The binder covers a mostly helical surface of small ribosomal subunit protein uS15 from Mycoplasmopsis agalactiae, where nonpolar side chains lie among charged and polar ones. It is an antibody Fv, with residues numbered sequentially along each chain rather than by an antibody convention. All structures and binding outcomes described here are computed, not measured.

Target sequence: MITKEQKAQIVAKYGANKKDTGNIFVQIAILTAEIEDLKPHFLANPKDNHSRRGFIAKITKRRILLQHLKKENFELYNKVLAELNLRK

Starting design: VH: QVQLQQSGPRLVRPSQTLSLTCAISGDSISRTGVYWSWIRQSPSRGLEWLGRTNSVSSWFNDYAVSVKSRITVNPDTSRNQFTLQLNSVTPEDTALYYCARETPDKRPFFRAIDYWGQGTLVTVSS VL: QSALTQPASVSGSPGQSITISCTGTSSDSRLRNYVSWYQQHPDKAPKVLLYEASKRPSGVSSRFSGSKSGNTASLTISGLQAEDQADYHCSSSTYWVPYVFGGGTKLTVL

In the starting model, heavy Pro108 and Phe109 of CDR-H3 lie along the target helix bearing Ala29, Thr32, Ala33 and Glu36. CDR-H2 meets target Lys13, Tyr14, Phe25, Lys79 and Glu83, while CDR-L3 covers target Gln9, Ile10 and Lys13. Each variant is built on and compared with the incumbent, the best design so far.

Heavy Val56Phe/light Trp96Phe versus the starting design gives the variant the advantage in predicted binding. In CDR-H2, valine touches only target Lys79, whereas phenylalanine also reaches Phe25, Leu76, Val80 and Glu83 and forms a backbone hydrogen bond to Lys79. In CDR-L3, the smaller ring keeps target Gln9 and Ile10 and exchanges Lys13 for Gln6. Elsewhere, heavy Thr32 settles against target Lys79, Ala82 and Glu83, and heavy Phe60 leaves target Tyr14. Broader packing may explain the gain, though neither mutation is isolated. Both are carried forward.

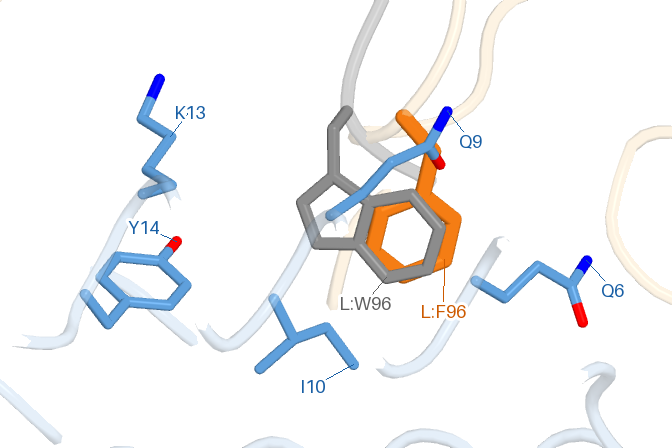
Light Trp96Phe near target Gln6, Gln9, Ile10 and Lys13, with the old side chain gray, the new one orange and target residues blue. Dashes in these pictures mark polar contacts in a single prediction; the text follows the consensus of the predictions, so the two can differ.

Modelling estimates that heavy Phe109Asn/light Tyr95Trp diminishes binding, so the incumbent stays. Heavy Phe109 rests on target Ala29, Thr32, Ala33 and Leu84, but the small, polar asparagine only grazes Leu84. In CDR-L3, tryptophan reaches target Ile10, Tyr14, Ala29 and Leu84 where tyrosine has no stable contact, and heavy Phe60 regains target Tyr14. These additions apparently fail to make up for the ring lost from a largely nonpolar patch.

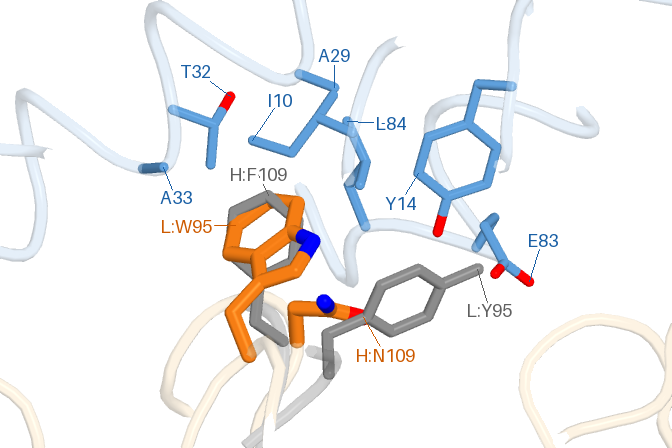
Heavy Phe109Asn/light Tyr95Trp with target Ile10, Tyr14, Ala29, Thr32, Ala33 and Leu84.

Should heavy Gly33Tyr/light Tyr95Gln be made, recognition of the target is expected to deteriorate sharply. Heavy Gly33 in CDR-H1 lies just within reach of target Ala82 and Glu83, and light Tyr95 has no consistent partner. The variant cannot be placed reliably on the target, so its contacts are unknown. A bulky ring may not fit where glycine does.

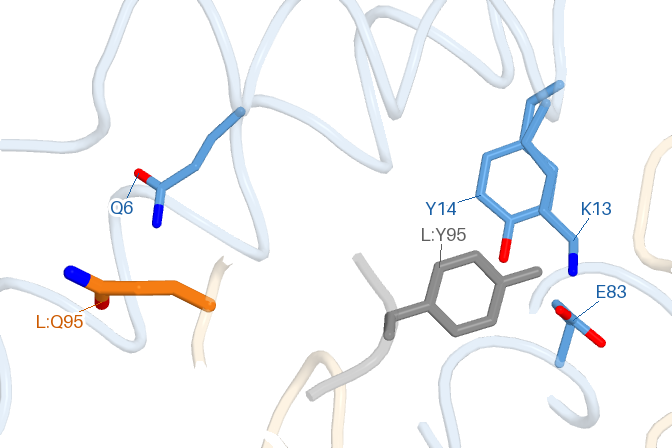
Light Tyr95Gln, overlaid on the incumbent's pose, with target Gln6, Lys13, Tyr14 and Glu83.

For heavy Phe56Val/heavy Phe60His versus the incumbent, the predicted binding advantage goes to the variant. Restored to valine, heavy position 56 gives up packing on target Leu76, Lys79 and Val80, but keeps Phe25, Glu83 and the backbone hydrogen bond to Lys79. Also in CDR-H2, histidine lies against target Lys13 as phenylalanine does, and adds a hydrogen bond to its backbone. A polar ring may suit that spot, although the two effects cannot be separated. The variant becomes the incumbent, showing that a large side chain at heavy position 56 is dispensable here.

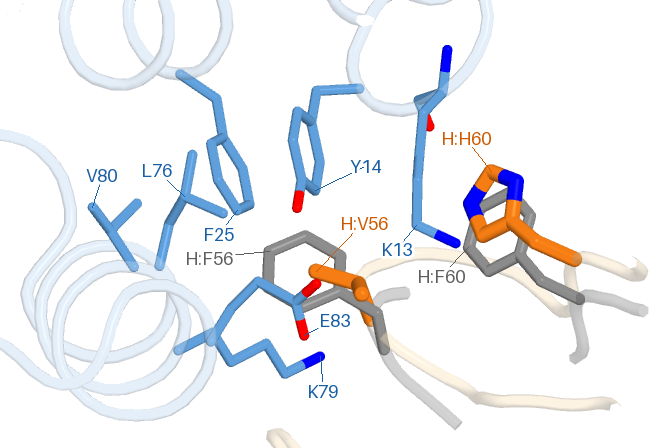
Heavy Phe56Val/heavy Phe60His with target Lys13, Phe25, Leu76, Lys79, Val80 and Glu83.

By computed estimate, heavy Tyr35Leu/light Tyr95Phe greatly weakens binding. In the incumbent, heavy Tyr35 of CDR-H1 both packs against and hydrogen bonds to target Lys13 and Glu83, while light Tyr95 only brushes target Gln6 and Ala33. Each mutation removes a hydroxyl, but only the heavy-chain one bonds to the target. That makes its loss the likelier cause, though no dependable structure of the variant confirms it.

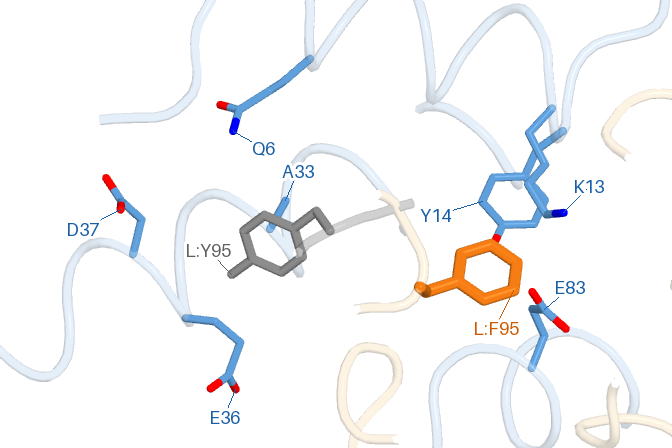
Light Tyr95Phe, overlaid on the incumbent's pose, with target Gln6, Ala33, Glu36 and Asp37.

If heavy Tyr35Ala/light Tyr95Leu is introduced, recognition is predicted to deteriorate. Neither new side chain holds a lasting contact, so the bonds from heavy Tyr35 to target Lys13 and Glu83 disappear. Heavy Arg111 also loses its hydrogen bond to the backbone of target Glu83, while heavy Asn54 gains one to that residue. The result again suggests a role for heavy Tyr35, but the contacts do not establish why this pair costs less than the preceding one.

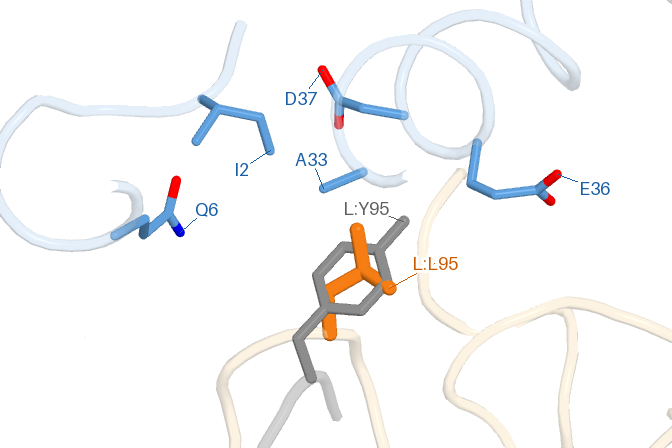
Light Tyr95Leu with target Ile2, Gln6, Ala33, Glu36 and Asp37.

Heavy Gly33Tyr/heavy Asn54Asp against the incumbent leaves the incumbent far ahead in predicted binding. Heavy Asn54 in CDR-H2 hydrogen bonds to target Lys13. Aspartate could in principle pair with that lysine, but might be repelled by nearby target Glu83, and tyrosine may again crowd target Ala82 and Glu83. With the variant's placement uncertain, either mutation could be responsible.

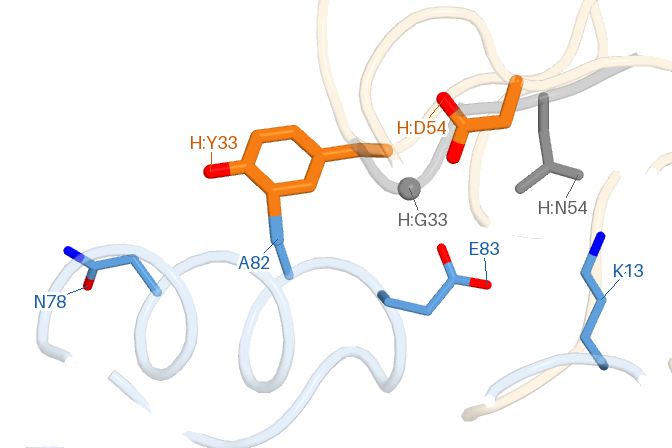
Heavy Gly33Tyr/heavy Asn54Asp with target Lys13, Asn78, Ala82 and Glu83.

The model estimates that heavy Tyr35Leu/light Phe96Leu strongly diminishes binding. Leucine cannot reproduce the hydrogen bonds of heavy Tyr35 to target Lys13 and Glu83, and it lacks the flat face that light Phe96 presents to target Gln9 and Ile10. No trustworthy complex emerges to show which loss matters more.

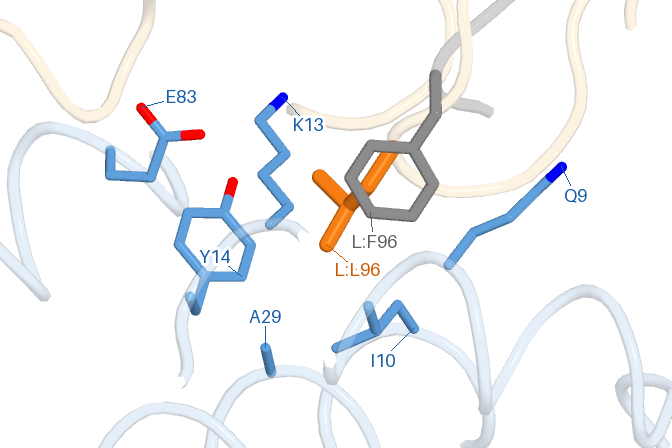
Light Phe96Leu with target Gln9, Ile10, Lys13 and Tyr14.

Should heavy Val56Asp/light Phe96Asp be made, modelled recognition will deteriorate severely. Heavy Val56 rests on target Phe25 and Glu83, and light Phe96 on target Gln9 and Ile10. The new contacts are unresolved, but burying carboxylates against nonpolar groups is generally costly, and heavy Asp56 might also repel target Glu83.

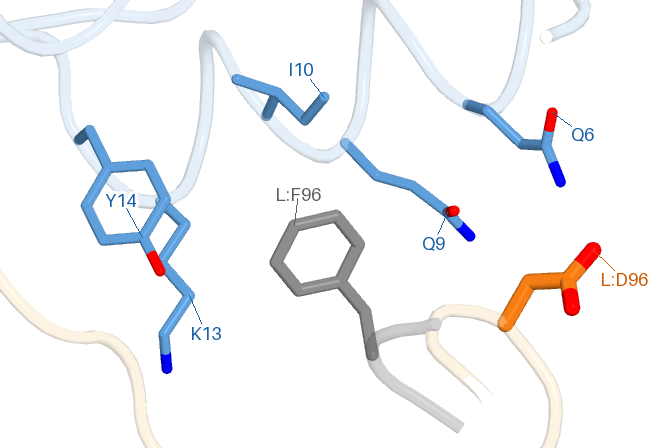
Light Phe96Asp, overlaid on the incumbent's pose, with target Gln6, Gln9, Ile10 and Lys13.

Between heavy Pro108Tyr/light Arg30Ser and the incumbent, predicted binding heavily favors the incumbent. Heavy Pro108 sits against target Thr32 and Glu36, and light Arg30 in CDR-L1 forms a salt bridge with target Asp37. Replacing the compact, rigid proline may reshape CDR-H3, and serine cannot supply the charge. Both explanations are inferences, as the variant finds no well-defined position on the target.

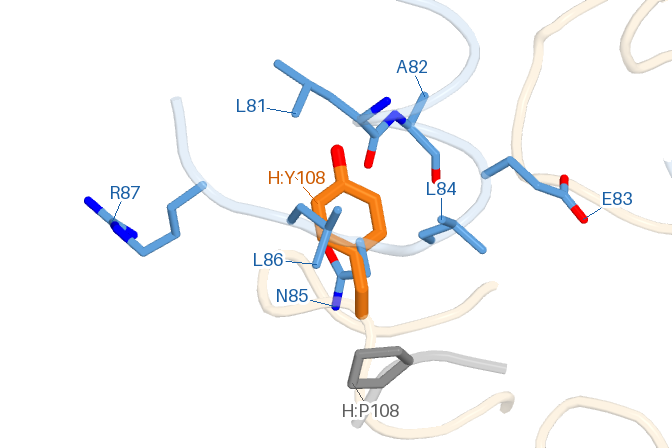
Heavy Pro108Tyr, overlaid on the incumbent's pose, with target Leu81 through Arg87.

Calculation indicates that heavy Asn54Glu/heavy Phe109Ile greatly reduces binding. Glutamate puts a longer, charged side chain where asparagine bonds to target Lys13. Isoleucine remains hydrophobic, but its branched shape may cover target Ala29, Thr32, Ala33 and Leu84 less well than a ring does. The modelled complex is too uncertain to test either idea.

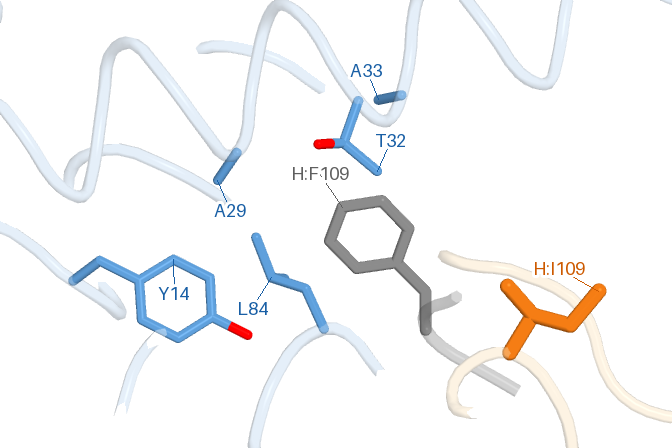
Heavy Phe109Ile, overlaid on the incumbent's pose, with target Ala29, Thr32, Ala33 and Leu84.

With heavy Asn54Tyr/light Arg30Glu in place, recognition is expected to fall steeply. Tyrosine may be too large to preserve the hydrogen bond to target Lys13, and glutamate reverses the charge that pairs with target Asp37. Crowding and repulsion are both plausible, though the variant yields no reliable contacts.

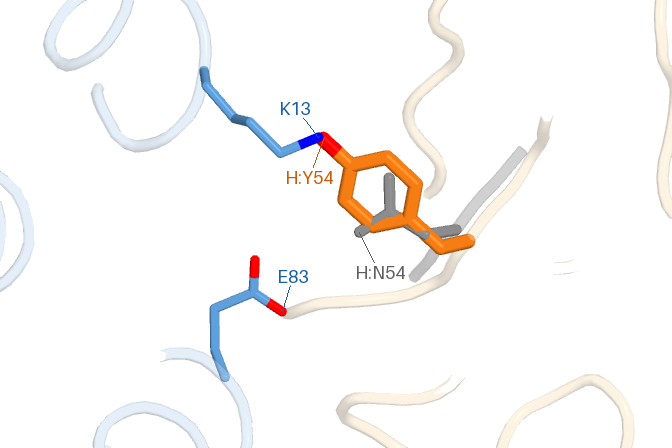
Heavy Asn54Tyr, overlaid on the incumbent's pose, with target Lys13 and Glu83.

Heavy Pro104Trp/light Phe96Leu versus the incumbent gives the incumbent a large advantage in computed binding. Heavy Pro104 in CDR-H3 leans on Asn85 in a target loop, and tryptophan adds bulk while removing a backbone constraint. Leucine again takes the ring away from target Gln9 and Ile10. The binding geometry is undetermined, and because light Phe96Leu comes with a drastic partner here as before, its own cost remains unclear.

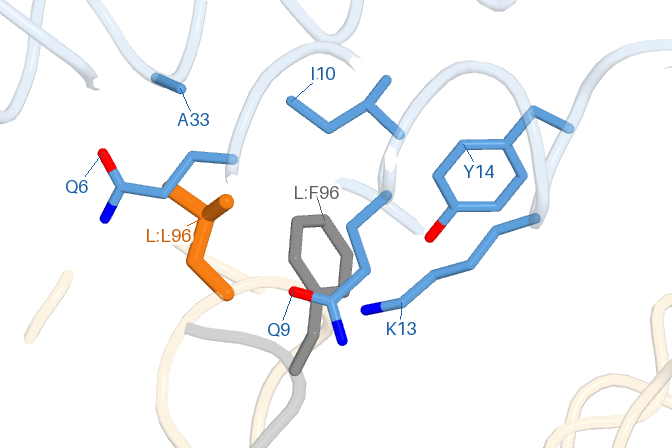
Light Phe96Leu with target Gln6, Gln9, Ile10, Lys13, Tyr14 and Ala33.

Modelling estimates that heavy Arg111Lys/light Arg30Tyr sharply diminishes binding. Heavy Arg111 in CDR-H3 forms a salt bridge with target Glu83 and hydrogen bonds to its backbone. Lysine keeps the charge but lacks the broad guanidinium group that may allow both at once, while tyrosine cannot form the salt bridge to target Asp37. No credible pose is available to apportion the loss.

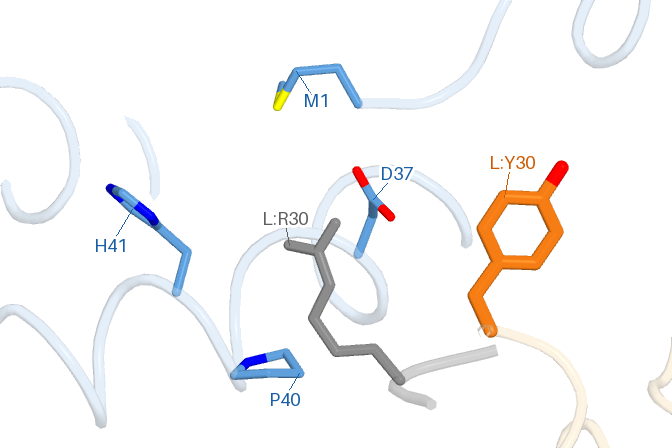
Light Arg30Tyr, overlaid on the incumbent's pose, with target Met1, Asp37, Pro40 and His41.

Should heavy Lys106Gly/light Tyr95Arg be made, recognition of the target is predicted to improve. Where light Tyr95 only skims target Gln6 and Ala33, arginine packs against Ala33 and forms a salt bridge with Asp37. Heavy position 106 in CDR-H3 has marginal contact with target Asn85 as either lysine or glycine, and heavy Asp105 loses its backbone hydrogen bond to that residue. The new charge pair is a plausible source of the gain, although glycine may also contribute through loop conformation. Both mutations are kept.

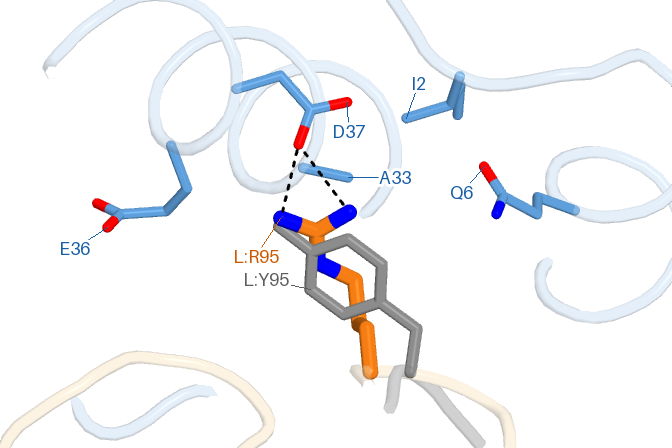
Light Tyr95Arg with target Ile2, Gln6, Ala33, Glu36 and Asp37.

This variant is the best overall, with predicted binding far better than that of the starting design and an interface modelled with moderate confidence. Its net mutations are heavy Phe60His/heavy Lys106Gly/light Tyr95Arg/light Trp96Phe.

Final design: VH: QVQLQQSGPRLVRPSQTLSLTCAISGDSISRTGVYWSWIRQSPSRGLEWLGRTNSVSSWHNDYAVSVKSRITVNPDTSRNQFTLQLNSVTPEDTALYYCARETPDGRPFFRAIDYWGQGTLVTVSS VL: QSALTQPASVSGSPGQSITISCTGTSSDSRLRNYVSWYQQHPDKAPKVLLYEASKRPSGVSSRFSGSKSGNTASLTISGLQAEDQADYHCSSSTRFVPYVFGGGTKLTVL

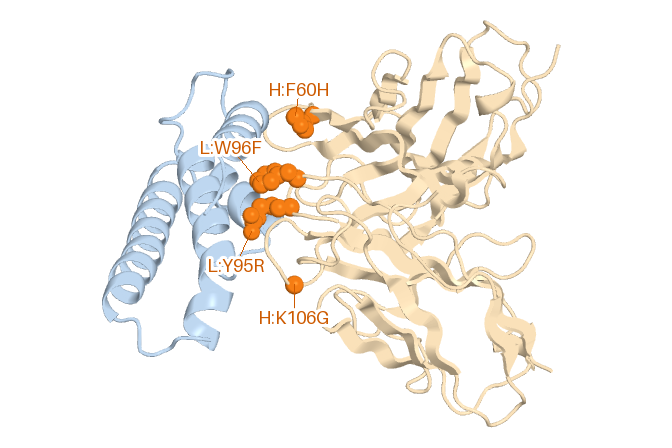
The whole final complex, with the target pale blue, the binder pale orange and side chains that differ from the start as orange spheres.

For this target, the predictions favor aromatic rings on the nonpolar patches and matched polar partners for the charges around them. Heavy Phe109 covers target Ala29, Thr32, Ala33 and Leu84, flanked by heavy Pro108 on target Thr32 and Glu36 and heavy Pro104 on target Asn85. Light Phe96 covers target Gln6, Gln9 and Ile10. Target Glu83 is met by the hydroxyl of heavy Tyr35 and the guanidinium of heavy Arg111, with the compact heavy Thr32 and Val56 packed alongside. At target Lys13, the favored partners are neutral residues capable of hydrogen bonding: heavy Tyr35, Asn54 and His60. Near target Asp37, arginine is favored at light positions 95 and 30. Heavy Asn54 and light Arg30 are retained, though their bonds are evident in the previous incumbent and are not among the final design's main contacts.

The predictions disfavor variants that add bulk at heavy position 33, replace either CDR-H3 proline with a large aromatic residue, or remove the rings at heavy positions 35 and 109 or light position 96. They likewise disfavor those that place acids at heavy positions 54 and 56 or light position 96, or give up the arginines facing target Asp37 and Glu83. Because every variant carries a pair of mutations, each of these single-position preferences is an inference.